Researcher: Which surface of the target, a tail assembly chaperone from Xanthomonadaceae, does this minibinder cover?

Modeller: Mostly a set of strands, with neighbouring loops and helices. All structures and binding effects here come from computation rather than measurement.

Researcher: The target sequence is MNTTAMAKAKRKLRTRDVNLEVRKLVDPDTGEMIGALVPAHQVDQRSLRERKFGTGKLLRATLRQDRNPMFYRKAHVLSGWLADNVEAFTGLSQHDALKKLQELSGIGCEAVEYDLPGIGKLTRTEAESLNFADMDEGRWSELWDGGTGDGGWIGWLRREVFGGLAAESREAVELIIQKPREGA

The starting binder is MSKKIYFKVEIMSEDDIENPAKESPSKSATFDATVGEAKDEDGDEVIVFKLDEETFEKIEKLL

Computed backbone of the complex, before any changes:
Amino acid sequence: MNTTAMAKAKRKLRTRDVNLEVRKLVDPDTGEMIGALVPAHQVDQRSLRERKFGTGKLLRATLRQDRNPMFYRKAHVLSGWLADNVEAFTGLSQHDALKKLQELSGIGCEAVEYDLPGIGKLTRTEAESLNFADMDEGRWSELWDGGTGDGGWIGWLRREVFGGLAAESREAVELIIQKPREGA
Amino acid sequence: MSKKIYFKVEIMSEDDIENPAKESPSKSATFDATVGEAKDEDGDEVIVFKLDEETFEKIEKLL
């Protein structure tokens, strides 16, 4: 109980990560030049909009340097596209769409045990919390396409989802999959 | 115009409990900011986090 309670307390503080750039800009409300953090990529813009931040509200944030946002960006460009274009993912945030992709594919999941009083133990397969910032190339390849294009999320989507898409939609998502690591 | 350095931000509401920055592995800082909106080059509205001068300078020193 004590160890589990302490772990839960630590974990409930995490919010979803957003990548930002430090810039100066002209504040449209005052006309003054101010410093600001701006979304680094369109997935970050989308993430902020999906969280529905209220203009004028004060917030507290912890800033950490992210050396390589590429894996995070690719994963969320894909999951955002699924949320926008695939019926099974419709209406989800890009974050929840990624979790659903993990769950449906079984890729990036962990087994979780629940102890149900009077009944026994239940094991469920649940999406892992992925730390893209610390992810090495090998783990990324395993999740993304299995290294060959036949595995990972991409292989699963090609087998289970893309066959039901219109040709134009399939072409669009394949272009997203093929985009270079550094460009988005 | 020179280098782009990306920051990962963990954002907590004031109603949530503390998130200890001590567990961050590299450069990190905790700061307060005001949510705002600005327009990008294309005229699209984007959410930004406005900083006072002291906070902006503090964050720049992490670079």

What does the first step, p.Val9Lys, do to the binder?

Modeller: Predicted binding is about the same. Binder Val9, in the first strand, packs against target Leu20 and Ala61 and makes a backbone hydrogen bond with Val18. Lysine trades these for target Phe53, perhaps using its long hydrocarbon stem. The starting design remains the running best.

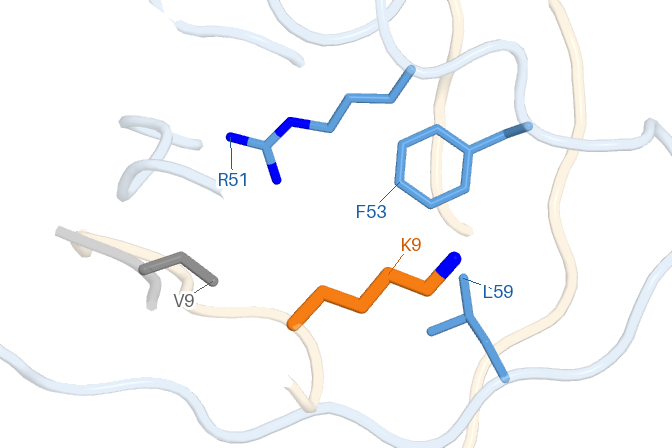
p.Val9Lys near target Arg51, Phe53 and Leu59, with the old side chain gray, the new one orange and target residues blue. The close-ups each come from a single predicted structure, whose polar contacts are dashed; the text follows the consensus of the predictions, so the two can differ.

Researcher: What about p.Ile11Gln with p.Met12Leu?

Modeller: The pair outperforms the start in silico and becomes the running best. Binder Gln11, ending the first strand, rests on target Phe53 as isoleucine did. In the following loop, Leu12 packs against target Arg60, where methionine made a backbone hydrogen bond. Neither change can be credited separately.

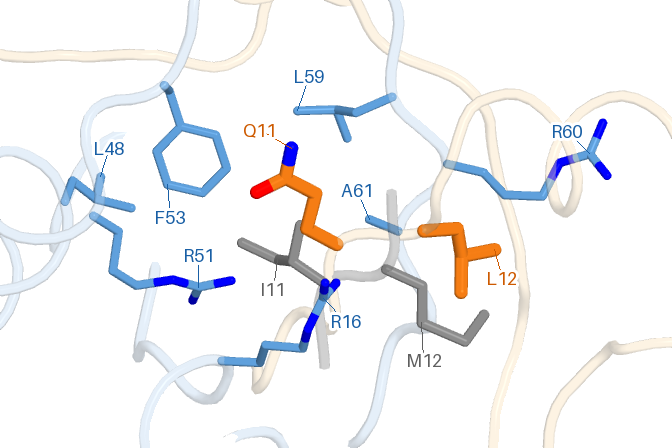
p.Ile11Gln and p.Met12Leu near target Phe53, Leu59 and Arg60.

Researcher: And p.Asp32Glu, p.Lys50Arg and p.Ile59Ser together?

Modeller: Predicted binding is far weaker, with no reliable placement of the binder, so they are dropped. Previously, binder strand residues Asp32 and Lys50 formed salt bridges, the first with target Arg60 and the second with Asp27 and Asp29, while helical Ile59 touched target Val22. Both charges survive, so altered reach or the loss of a hydrophobic side chain may be responsible.

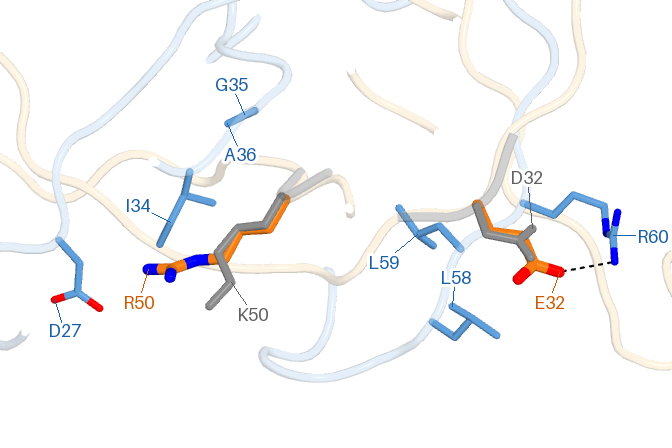
p.Lys50Arg and p.Asp32Glu with target Asp27, Ile34 and Arg60.

Researcher: How does p.Tyr6Arg fare?

Modeller: It is level with the running best in silico and is not kept. In the binder's first strand, Tyr6 lies against target Asn19, Ala40, Asp66 and Pro69. Arginine instead forms a salt bridge with target Asp17 and a backbone bond with Arg64. Nearness to Arg64's positive charge, and a lost bridge from binder Lys4 to target Glu21, may offset that.

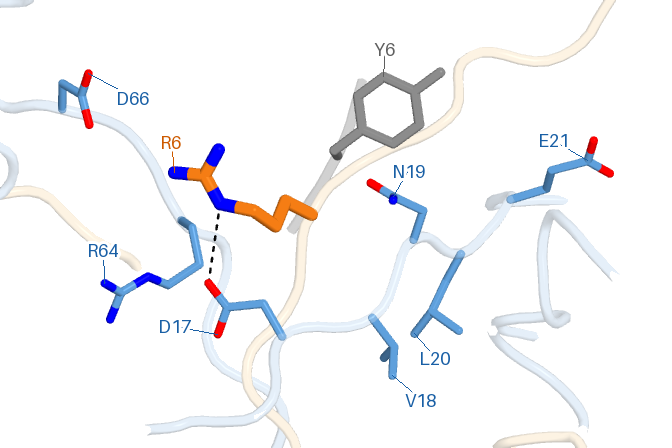
p.Tyr6Arg near target Asp17, Arg64 and Asp66.

Researcher: What happens with p.Leu12Glu, p.Ala33Glu and p.Phe49Glu?

Modeller: They are predicted to destabilize the complex severely, leaving no dependable binding arrangement, and are discarded. Binder Leu12 touched target Arg60, and Ala33 touched Leu59. Phe49, in the binder's third strand, sat among target Leu20, Leu37, Leu48, Phe53 and Leu59. Burying a charge there is probably costly, though this step cannot single it out.

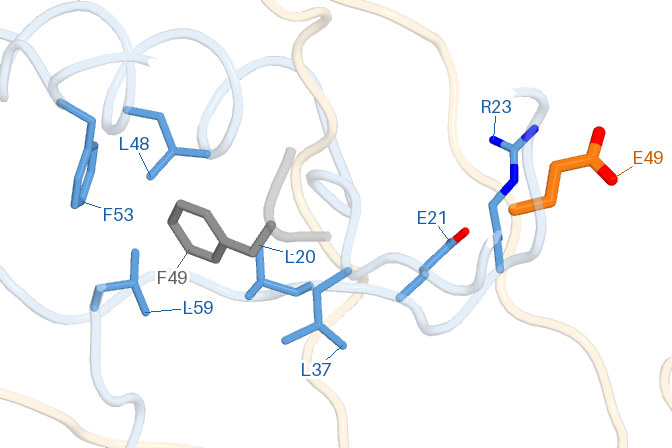
p.Phe49Glu with target Leu20, Leu37, Leu48, Phe53 and Leu59.

Researcher: What about p.Ile5Gly?

Modeller: Predicted binding is stronger, making this the running best. Binder Ile5 only grazes target Leu20 and Glu21, whereas glycine makes a backbone hydrogen bond with Leu20. Binder Lys3 gains another with target Val22. Removing the branched side chain may let the first strand pair more closely with the target's.

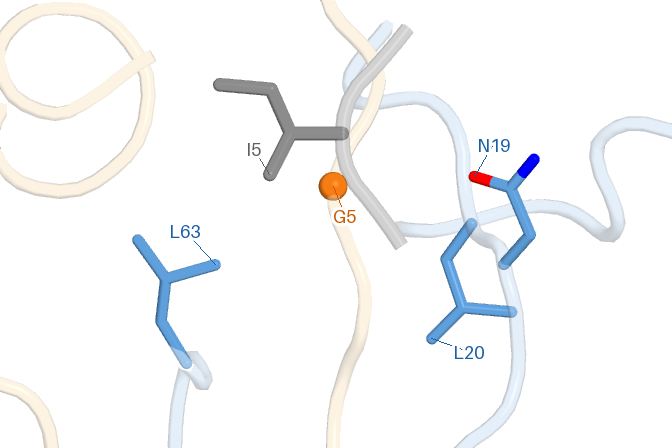
p.Ile5Gly near target Asn19, Leu20 and Leu63.

Researcher: And p.Phe49Trp?

Modeller: It underperforms in silico, so phenylalanine stays. Tryptophan keeps the surrounding target leucines and the backbone bond with Leu37, but loses target Phe53, as does binder Val35. The larger ring probably fits this hydrophobic pocket less well.

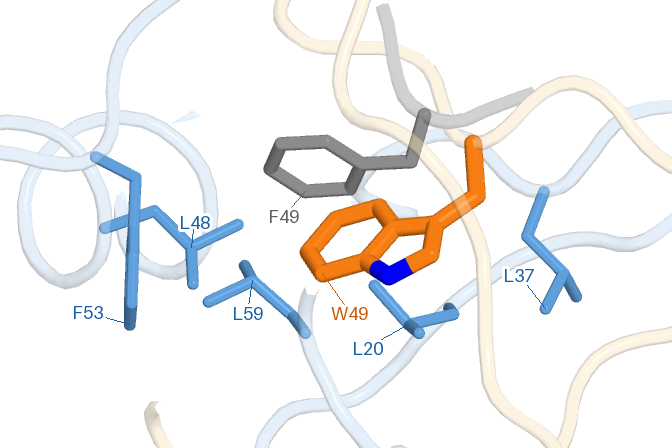
p.Phe49Trp among target Leu20, Leu37, Leu48, Phe53 and Leu59.

Researcher: What do p.Lys3Arg and p.Lys4Asn do?

Modeller: They leave predicted binding essentially unchanged, and both lysines stay. Just before the binder's first strand, Arg3 preserves the packing and backbone bond with target Val22. Asn4 still touches target Glu21, but exchanges contact with Ala40 for a hydrogen bond to Asn19, apparently an even trade.

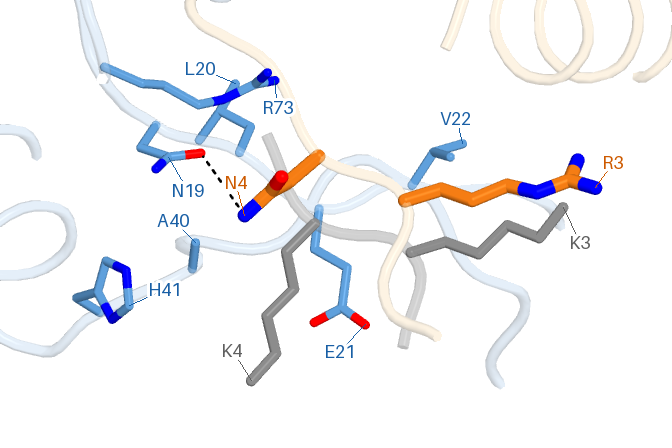
p.Lys4Asn and p.Lys3Arg near target Asn19, Glu21, Val22 and Ala40.

Researcher: How about p.Leu51Ile with p.Glu60His?

Modeller: The variant ties in silico and is set aside. In the loop after the binder's third strand, Ile51 keeps leucine's backbone bond and packing with target Gly35 but loses contact with Ala36 and Leu37. In the binder's second helix, Glu60 hardly reaches target Val22, and histidine makes no lasting contact.

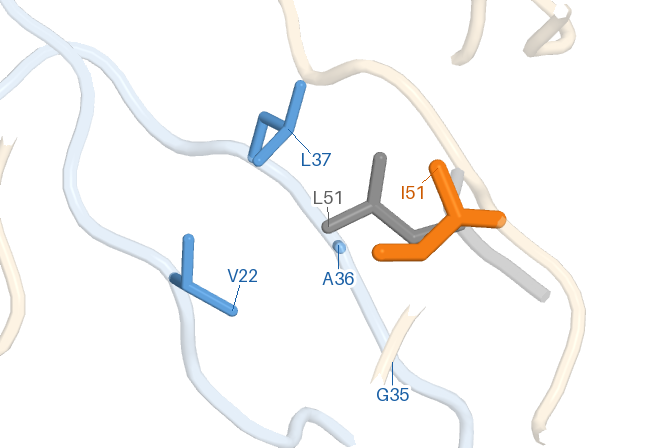
p.Leu51Ile beside target Gly35, Ala36 and Leu37.

Researcher: And p.Tyr6Asn, p.Glu37Thr and p.Ala38Arg?

Modeller: Predicted binding hardly moves, so the running best stands. Binder Asn6 retains tyrosine's current contact with target Asp17 and backbone bond with Arg64, but loses Asn19. In the binder's second strand, Thr37 gives up a hydrogen bond to target Thr55. Arg38 packs on target Leu25, which alanine only brushed, but approaches the like charge of Arg23.

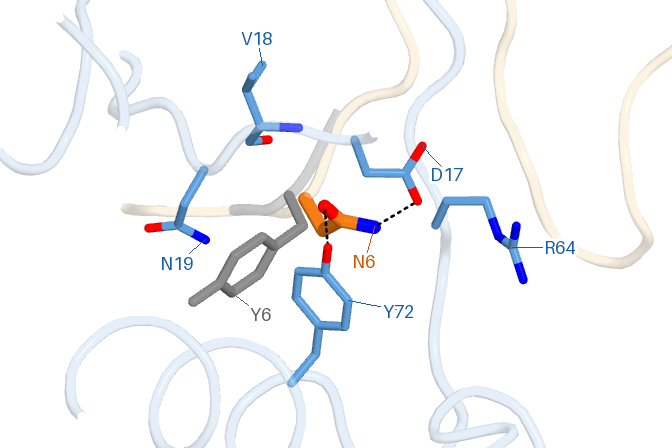
p.Tyr6Asn near target Asp17, Asn19 and Arg64.

Researcher: What does p.Lys50Tyr do?

Modeller: It is predicted neither to stabilize nor to destabilize the complex appreciably, and is not adopted. Binder Tyr50 loses the salt bridges with target Asp27 and Asp29, keeps Ile34 and adds Ala36. Ring packing may compensate for exposed charge pairs, which water weakens.

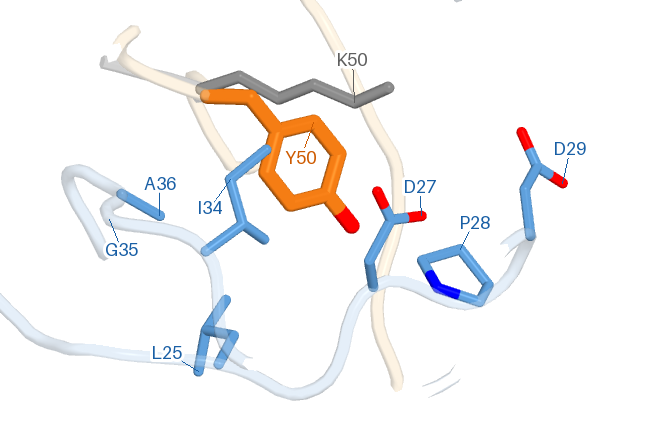
p.Lys50Tyr near target Asp27, Asp29, Ile34 and Ala36.

Researcher: And p.Ile59Met?

Modeller: Predicted binding is much as before, so isoleucine stays. Both side chains reach from the binder's second helix to target Val22, suggesting that either hydrophobic shape serves.

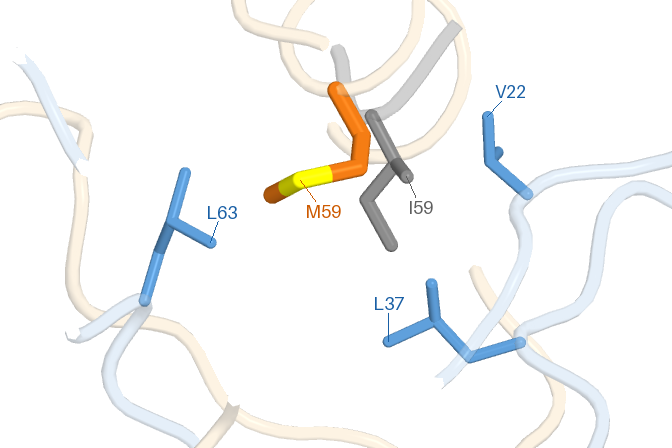
p.Ile59Met near target Val22, Leu37 and Leu63.

Researcher: What about p.Gln11Glu, p.Leu12Met and p.Ala29Leu?

Modeller: They match the running best in silico and are not carried forward. Binder Gln11 packs on target Phe53 and Lys57 and hydrogen-bonds to the Gly54 backbone, while glutamate only skims that area. Met12 keeps leucine's contacts with target Leu58, Leu59 and Arg60, and second-strand Leu29 keeps the backbone bond with target Leu63. A new salt bridge from binder Asp16 to target Arg60 may balance the loss.

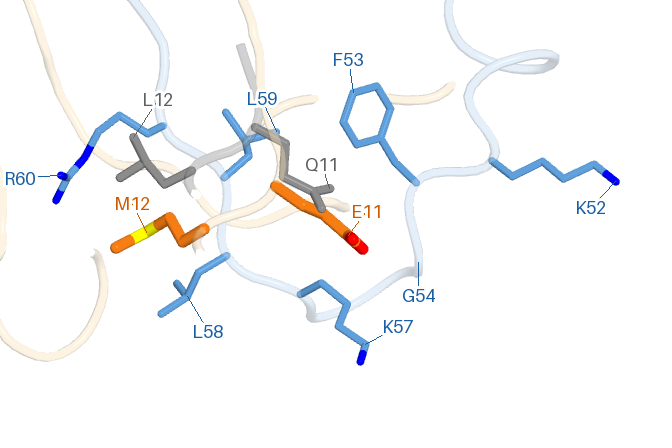
p.Leu12Met and p.Gln11Glu near target Phe53, Lys57, Leu58 and Arg60.

Researcher: How do p.Tyr6Arg, p.Glu41Asp and p.Glu45Asp fare together?

Modeller: They are predicted to stabilize the complex and give the new running best. Binder Arg6 keeps the backbone bond with target Arg64, despite their like charges, and adds salt bridges with Asp17 and Asp66 and packing on Tyr72. Third-strand Asp45 hydrogen-bonds through backbone to target Arg49 as well as Gln45. Binder loop position 41 makes no persistent contact either way. Arginine alone was neutral in an earlier design, so the credit cannot be assigned.

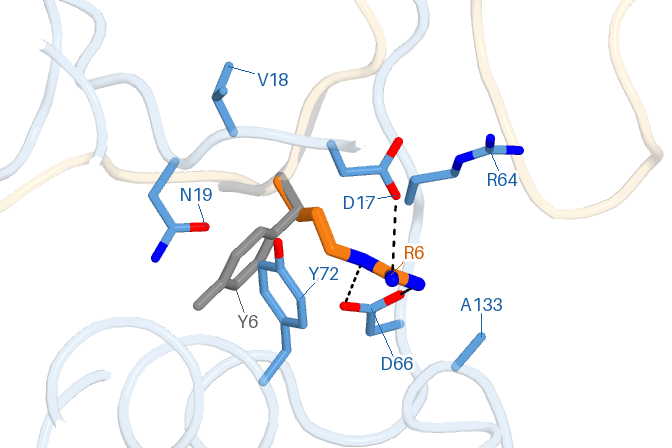
p.Tyr6Arg near target Asp17, Arg64, Asp66 and Tyr72.

Researcher: And p.Gly5Asn, p.Ala29Phe and p.Ile47Trp?

Modeller: Predicted binding is weaker, and they are dropped. Binder Asn5 and Phe29 keep their backbone bonds with target Leu20 and Leu63 respectively, and Asn5 also touches Leu63. Third-strand Trp47 packs on target Leu48 and Phe53, as isoleucine did. Binder Arg6 loses its bridge to target Asp66. Added bulk may shift the strands, but the contacts identify no single cause.

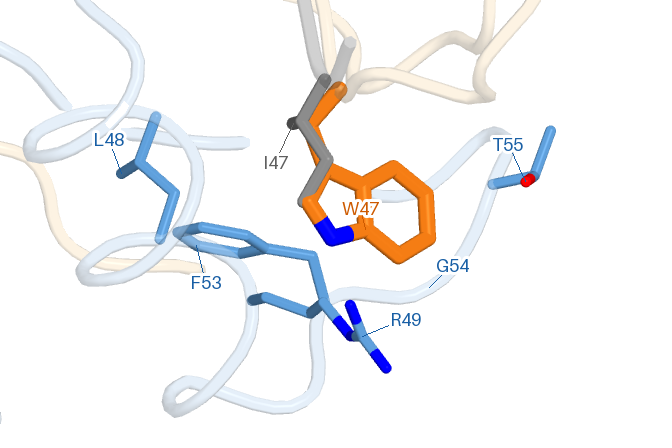
p.Ile47Trp near target Leu48, Arg49 and Phe53.

Researcher: Which design is best overall?

Modeller: The one carrying p.Ile5Gly, p.Tyr6Arg, p.Ile11Gln, p.Met12Leu, p.Glu41Asp and p.Glu45Asp, which far outperforms the start in silico. Its sequence is MSKKGRFKVEQLSEDDIENPAKESPSKSATFDATVGEAKDDDGDDVIVFKLDEETFEKIEKLL

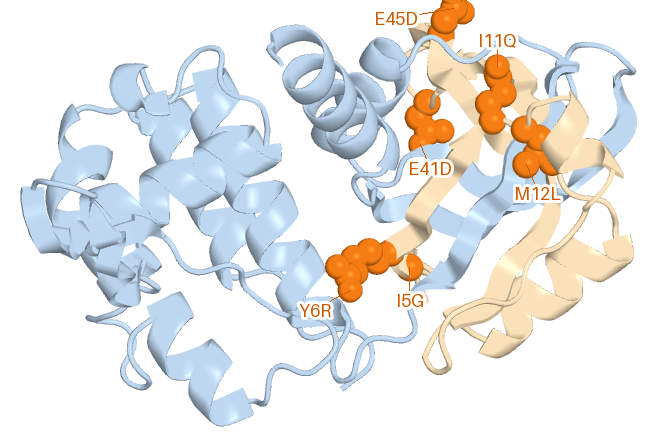
The final complex, with the target pale blue, the binder pale orange and side chains that differ from the start as orange spheres.

Researcher: So what does this target want from a binder?

Modeller: The predictions favor backbone pairing along target Val18 to Val22, Gly35 to Leu37 and Gly56 to Gln65, with glycine preferred over isoleucine at binder position 5. They favor phenylalanine at binder position 49 in the leucine-rich pocket, supported by hydrophobic Phe7, Val35 and Ile47, and isoleucine or methionine at 59.

Around that core, the best design places binder Arg6 between target Asp17 and Asp66, Gln11 by target Gly54, and Leu12 and Asp32 against target Arg60. Binder positions 6 and 50 appear to accept either a positive charge or tyrosine.

The predictions disfavor tryptophan at binder position 49. Less certainly, because these changes came in groups, they argue against acids on the hydrophobic face, serine at 59, and extra bulk at 5, 29 and 47 together.